Side-chain swaps in a nanobody against a DUF1817 protein

The target is a bacterial DUF1817 domain-containing protein.

Target sequence: MVKYPKMREELLETLRSLADREYQHKVWLEGDYPPGIECDSFDEAVHFLYDDTVLAENPDAAIGVIIEDEKEASLMSAVCQAIDLVFEVLGTEVSDEEYIKSAEWTMVVEAALKALQVMEVRSQIAVKI

Starting nanobody, numbered sequentially along the chain: QVQLQESGGGLVQAGGSLRLSCVASGRTISEYGNVWFRQAPGKERKFVAAILGELTFYAESVKGRFTISRDNAKNTVHLQMNSLKPEDTAVYYCHSFSGRGGNGYWGKGTQVTVSS

The predicted pose of the binder on its target:
Amino acid sequence: MVKYPKMREELLETLRSLADREYQHKVWLEGDYPPGIECDSFDEAVHFLYDDTVLAENPDAAIGVIIEDEKEASLMSAVCQAIDLVFEVLGTEVSDEEYIKSAEWTMVVEAALKALQVMEVRSQIAVKI
Amino acid sequence: QVQLQESGGGLVQAGGSLRLSCVASGRTISEYGNVWFRQAPGKERKFVAAILGELTFYAESVKGRFTISRDNAKNTVHLQMNSLKPEDTAVYYCHSFSGRGGNGYWGKGTQVTVSS
Repeated sequence: MVKYPKMREELLETLRSLADREYQHKVWLEGDYPPGIECDSFDEAVHFLYDDTVLAENPDAAIGVIIEDEKEASLMSAVCQAIDLVFEVLGTEVSDEEYIKSAEWTMVVEAALKALQVMEVRSQIAVKI
Repeated sequence: QVQLQESGGGLVQAGGSLRLSCVASGRTISEYGNVWFRQAPGKERKFVAAILGELTFYAESVKGRFTISRDNAKNTVHLQMNSLKPEDTAVYYCHSFSGRGGNGYWGKGTQVTVSS
């Protein structure tokens, strides 16, 4: 269990958005927001990972707070490293369309999907207990 | 001071193999993202392969032919290149970064030339 389970759920939602190419097209590019959401974009995911939680800067500090252990910290490092690589290759001032069309974007999607596969199962187990 | 030194490049016939190495000093390479890029003459630098945490990634043009790996005991990242084609001719660069921006380092590159 973590100290801030609601913030952990927001992390999982952020990872879902990064792992889902169809969502990215519909929501980030076309503005077809789900009910209850007025805005979402790649910038929102970056803000959460880099600013709100400091997961990009020091994922180990979030152990016990919003992530469970060193395995999850390594997965967060891989997600943030993939994002930073996309920024290094393309720069930080291109459109969301340019990011998601790049060959490097596959690394963001796959890293996020791998993190979800581990972290969603653990959250489902905790709810059942 | 972080330094990256590539080696293992050279001239090889099409269909051949090469193994590139990138030895790091000044940081423990397993704690960082590690990437190989390549730059052909007159072209932009392009992504080849990455090892991020325990995950590996490949450009579509090299998938199935190239393998990235880490030897933590030697603080070294490798790129095994099989079934080489003339299109693989480029300078290959090792890159290491933390995902925090501003902590990225590049090697000087090693030339790979594949003759037909």

All structures and binding effects described here come from computed predictions, not from measurements.

1. Can you tell whether swapping G33->K and E54->D in the starting nanobody improves or worsens binding? It is predicted to worsen it greatly. In CDR1, G33 only grazes target Q81, whereas K33 lies against it and forms a salt bridge with target D84. In CDR2, the shorter D54 loses the salt bridge to target K71. The nanobody shifts, and its G99 gives up a backbone hydrogen bond to target Y50. The starting design remains the template, the best design so far, on which each round builds.

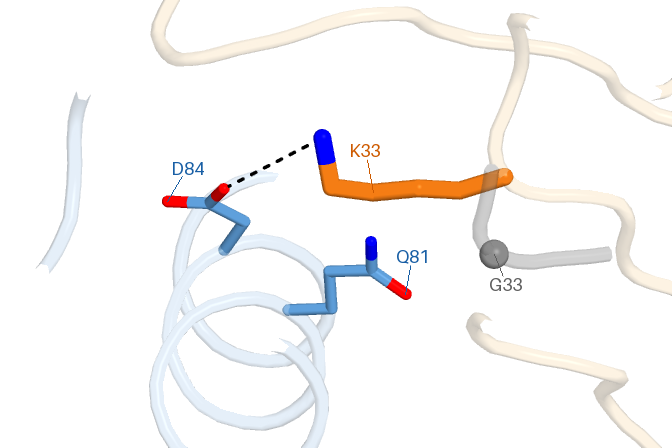
The G33->K swap, with the old residue in gray, the new one in orange, and target Q81 and D84 in blue. Each close-up shows one of several predicted models, with close polar atoms joined by dashes; only those that persist from model to model count as bonds in the text.

2. The variant with F57->L and F97->S binds better than the template: agree or disagree? Disagree; it is predicted to bind worse. In CDR2, F57 rests on target M107 and E110, while L57, in a shifted pose, meets E110 and K114. In CDR3, the small, polar S97 loses the packing of F97 against target Q81 and L85. Both swaps withdraw cover from hydrophobic target residues, so either could contribute.

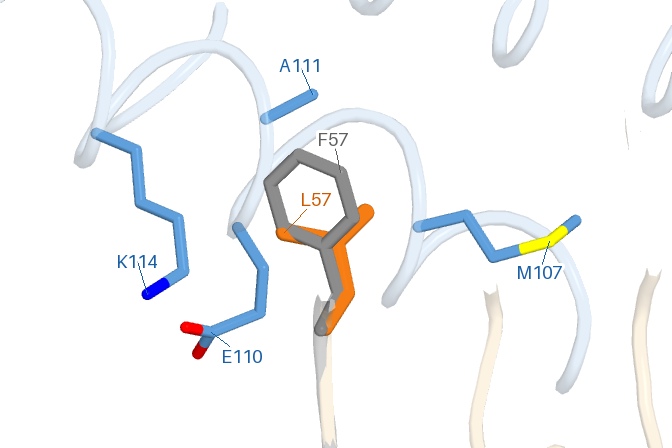
The F57->L swap near target M107, E110, A111 and K114, with the old binder laid onto the new pose.

3. Might L52->A make this nanobody a weaker binder? Yes, a far weaker one in the prediction. L52 in CDR2 sits against target A78, Q81 and A82, and with alanine there the nanobody cannot be placed reliably. The small target alanines probably leave room that a longer hydrophobic side chain is needed to fill.

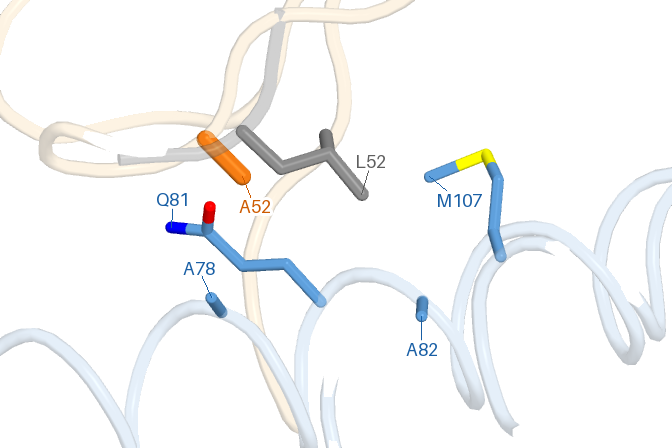
The L52->A swap with target A78, Q81, A82 and M107.

4. Is G33->L a swap you would regret ordering? Probably; predicted binding gets much worse. Glycine lies just within reach of target Q81, and the leucine variant has no dependable pose from which to read contacts. Together with the lysine of round 1, this suggests that there is little space for a large side chain here.

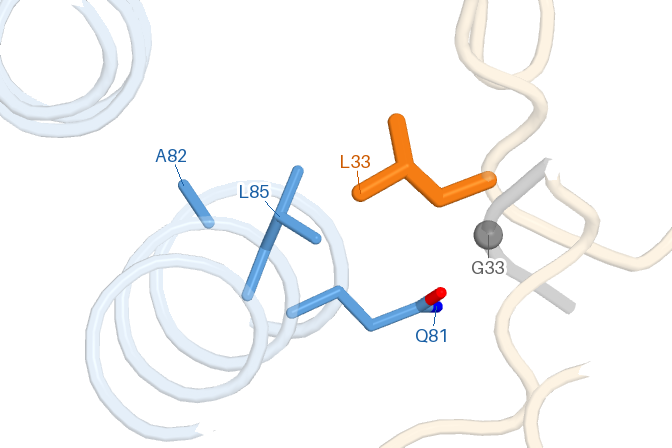
The G33->L swap with target Q81, A82 and L85.

5. Is the pairing of F57->L and G99->I deleterious to binding? Yes, it is predicted to be severely so. L57 again leaves target M107, and I99 in CDR3 trades the backbone hydrogen bond to target Y50 for packing against Q81. The pose moves, pulling binder V35 off target L85 and binder F37 off target V89. A new salt bridge from binder R45 to target E104 apparently cannot make up for this.

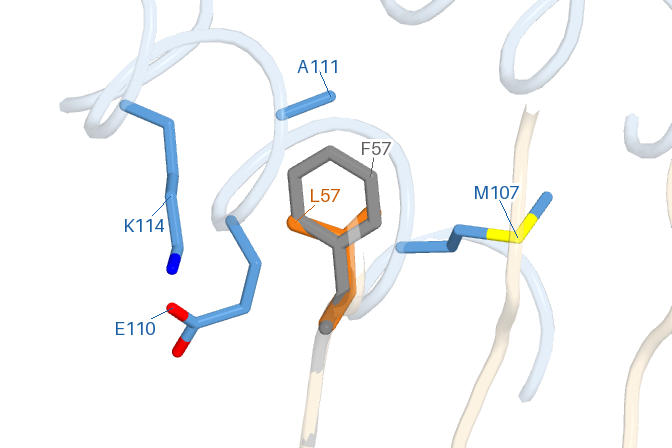
The F57->L swap beside target M107, E110, A111 and K114, with the old binder superimposed on the new pose.

6. Does combining G33->L with R100->K improve or worsen binding? It worsens predicted binding sharply. In the template, R100 in CDR3 leans on target loop residue E57 and hydrogen-bonds to its backbone. The variant's placement is too uncertain to say what lysine does instead. Since G33->L is similarly damaging alone, this round says little about K100.

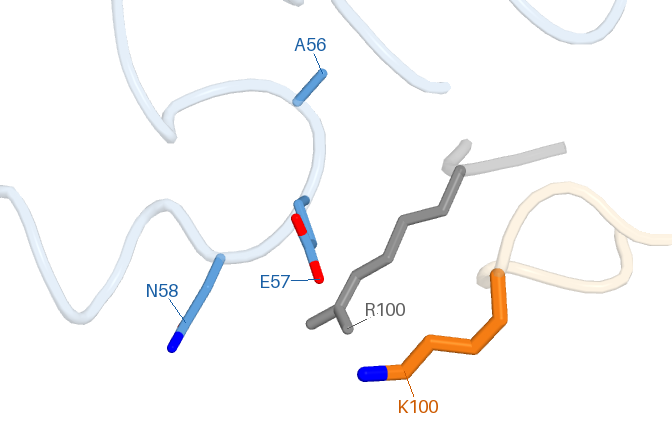
The R100->K swap with target A56, E57 and N58.

7. Would you agree that the G33->A variant binds better than the template? No; the two are predicted to be about equal. The added methyl group settles against target Q81, and binder E54 gains a backbone hydrogen bond to target S74, but binder G99 loses its bond to target Y50. In this template alanine seems small enough to fit where leucine does not. With no net gain, glycine stays.

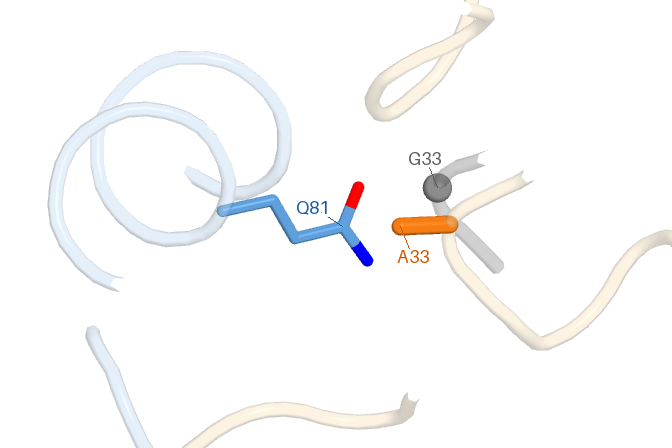
The G33->A swap beside target Q81.

8. Does Y32->L make the nanobody a weaker binder? Not weaker; it is predicted to be stronger, in fact. This CDR1 position only brushes target Q81, as either tyrosine or leucine. The differences appear in CDR3, where R100 moves its packing from target E57 to Y50 and F87, while binder G99 and G101 lose backbone hydrogen bonds. The contacts do not clearly explain the gain, which may be an indirect effect on loop shape. L32 joins the template.

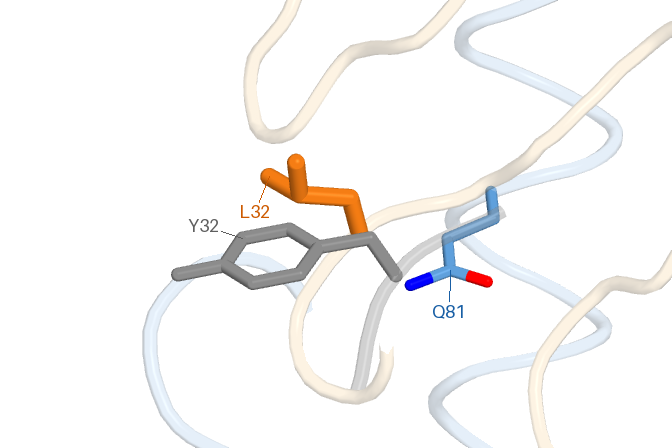
The Y32->L swap beside target Q81.

9. Would you regret ordering F97->K? Probably; binding is expected to get worse. F97 now spans target Q81, D84 and L85, whereas lysine keeps only the D84 contact, and binder R100 comes away from target F87. A positive charge near an aspartate looks attractive, but no salt bridge appears. This spot may prefer a nonpolar side chain.

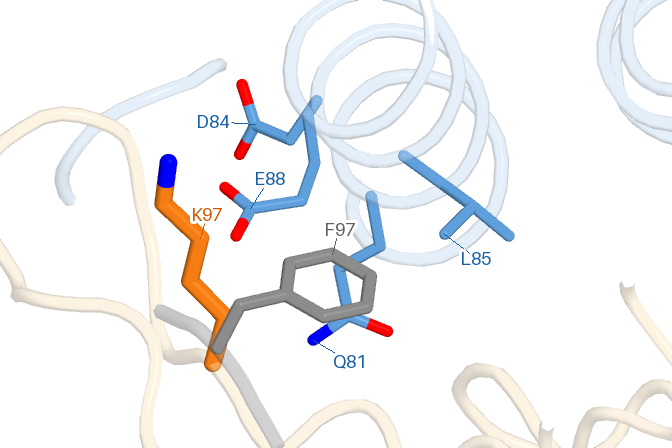
The F97->K swap with target Q81, D84, L85 and E88.

10. Are V35->F and S98->K, made together, deleterious to binding? Yes, the predicted loss is large. F35 in CDR1 touches target L85 just as valine does. In CDR3, S98 scarcely reaches target D84, while K98 hydrogen-bonds to the backbone of target E57. These contacts do not account for the loss. The aromatic ring may crowd the interface, but its effect cannot be separated from the lysine's.

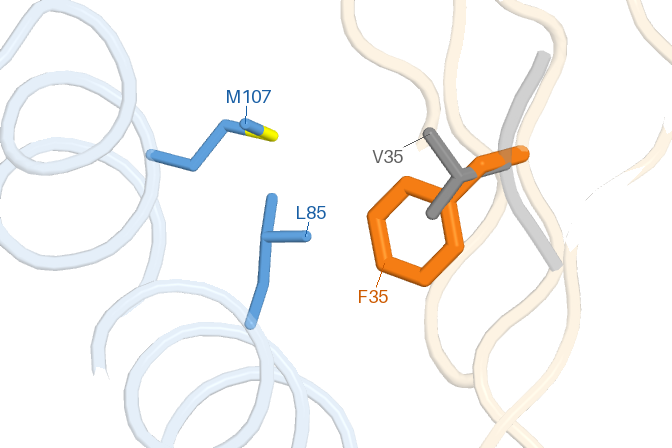
The V35->F swap with target L85 and M107.

11. Can you tell whether F57->L on its own improves or worsens binding? It worsens modelled binding by a wide margin. F57 covers target M107, E110 and A111, while L57 ends up against A103, E104 and M107 as the nanobody shifts. Framework residue F47 loses target M107, and binder L52 loses target A78. Leucine is hydrophobic too, so the broad, flat ring is probably what holds this side of the interface in register.

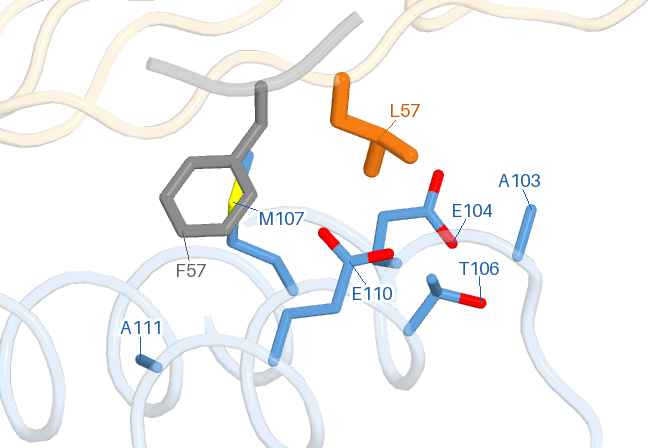
The F57->L swap with target A103, E104, M107, E110 and A111.

12. The F97->V variant is a better binder than the template: agree or disagree? Agree; it is predicted to bind better. Valine stays against target Q81 and D84 but no longer reaches L85. Among other adjustments, backbone hydrogen bonds form from binder E31 to target Q81 and from binder G99 to target D84. A compact nonpolar side chain may let the loops settle while keeping packing that serine and lysine do not. V97 is carried into the template.

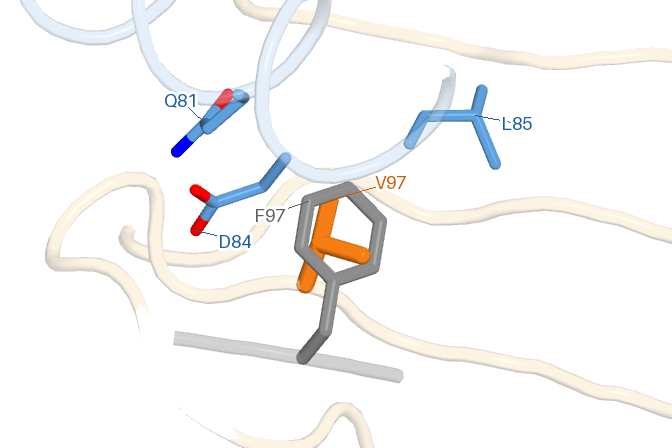
The F97->V swap with target Q81, D84 and L85.

13. Might L52->M weaken binding? No, the prediction is roughly equivalent. L52 in this template contacts target A82 and M107, while methionine lies along A78, Q81, A82 and L85. Set beside the alanine result, this suggests that the position needs hydrophobic bulk but allows some variety of shape. The template keeps leucine.

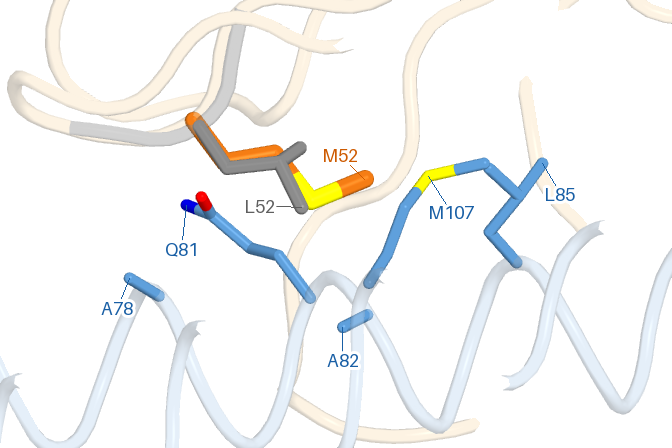
The L52->M swap with target A78, Q81, A82, L85 and M107.

14. Is G33->A plus R100->M an order you would regret? Probably; computed binding falls steeply. A33 presses on target Q81. M100 meets target Y50, giving up the arginine's packing against target A56 and E57 and its hydrogen bonds with E57 and D84. Framework residue F37 also lifts off target L85 and V89, so the damage may extend to the hydrophobic centre of the interface.

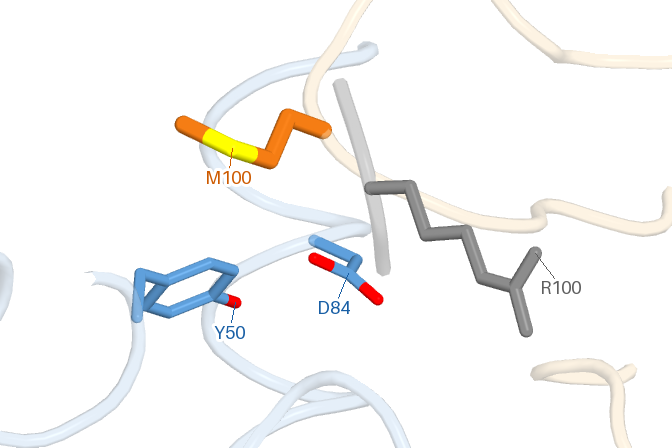
The R100->M swap with target Y50 and D84, the old binder being laid onto the new pose.

15. Is R100->M alone deleterious to binding? No, it is predicted to be neutral. Methionine loses the hydrogen bond to the backbone of target E57, yet still lies against that residue and keeps its own backbone bond to target D84. The arginine's charge therefore seems dispensable. The loss in round 14 appears to need A33, acting either with M100 or with the updated template. R100 stays.

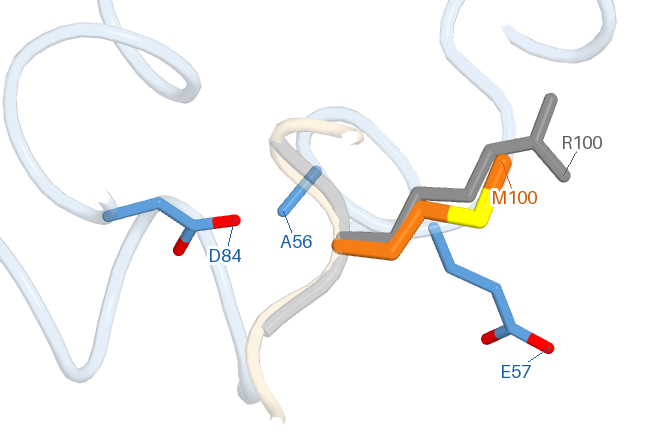
The R100->M swap with target A56, E57 and D84.

16. Do H95->K and G101->Y together improve or worsen binding? They worsen it in the prediction. Both sit in CDR3, where K95 rests against target E88 as histidine does, with no salt bridge. Y101 reaches target F87, E88 and T92, but the backbone hydrogen bonds from binder positions 100 and 101 to target D84 disappear. Glycine may permit a loop shape that those bonds need, though neither swap is tested alone.

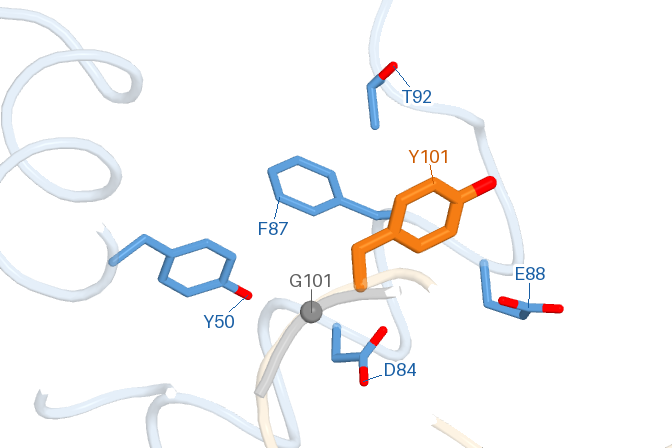
The G101->Y swap with target Y50, D84, F87, E88 and T92.

17. Would you agree that V35->M gives a better binder than the template? No; predicted binding is worse. Methionine keeps the contact with target L85, but nearby binder F37 loses target V89. Like the phenylalanine of round 10, a far-reaching side chain here may be more than the space comfortably holds.

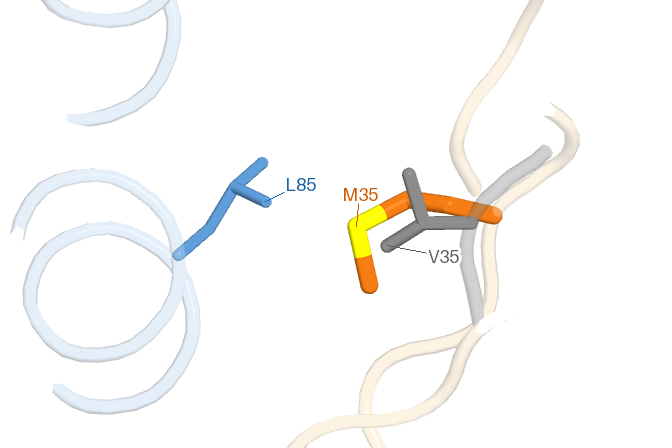
The V35->M swap beside target L85.

18. Do V35->I and G53->A make the nanobody a weaker binder? Not weaker; the pair is predicted to strengthen binding. I35 stays on target L85, retaining valine's branched shape with an extra carbon. In CDR2, G53 hardly meets target Q81, whereas A53 makes a backbone hydrogen bond to it and nestles against target A78. Binder L55 also gains A78, although binder E31 loses its bond to Q81. Snugger packing is a plausible cause, but neither swap can take the credit alone. Both enter the template.

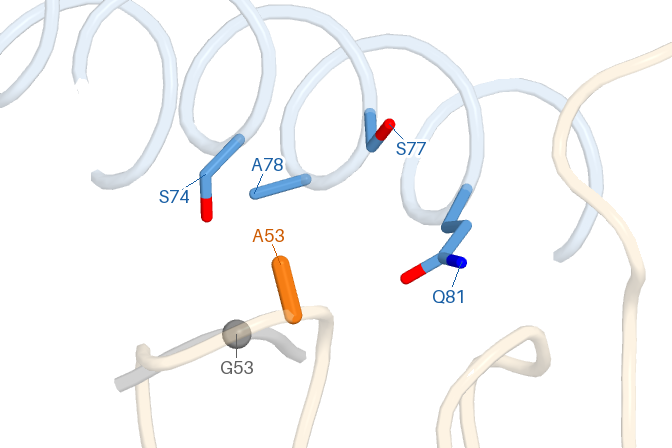
The G53->A swap with target S74, S77, A78 and Q81.

The best design overall carries Y32->L, V35->I, G53->A and F97->V. It is predicted to bind far better than the starting nanobody, and its interface is modelled with confidence.

Final sequence: QVQLQESGGGLVQAGGSLRLSCVASGRTISELGNIWFRQAPGKERKFVAAILAELTFYAESVKGRFTISRDNAKNTVHLQMNSLKPEDTAVYYCHSVSGRGGNGYWGKGTQVTVSS

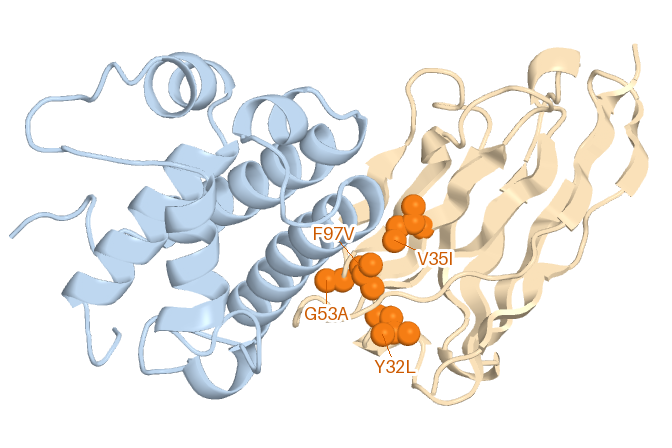
The whole final complex, with the target in pale blue, the binder in pale orange and the side chains that differ from the start as orange spheres.

The predictions favor a binder that lays well-fitted hydrophobic side chains across the target's helices. Binder I35 and F37 cover the target's L85 and V89 patch, while binder F47 and an aromatic F57 cover target M107. Around target A78, Q81 and A82, they favor leucine or methionine at binder position 52, supported by L55 and by A53, which is tested only together with I35. Leucine is also preferred to tyrosine at position 32, despite little direct contact.

In CDR3, the predictions favor a compact nonpolar valine at 97, with H95 against target E88 and the backbone of G99, R100 and G101 hydrogen-bonding to target D84. Position 100 also accepts methionine when 33 is glycine, the safest residue there. They disfavor bulk at 33, methionine and possibly phenylalanine at 35, alanine at 52, leucine at 57 and lysine at 97. Although the target surface offers several acidic residues, no variant that adds a lysine improves predicted binding.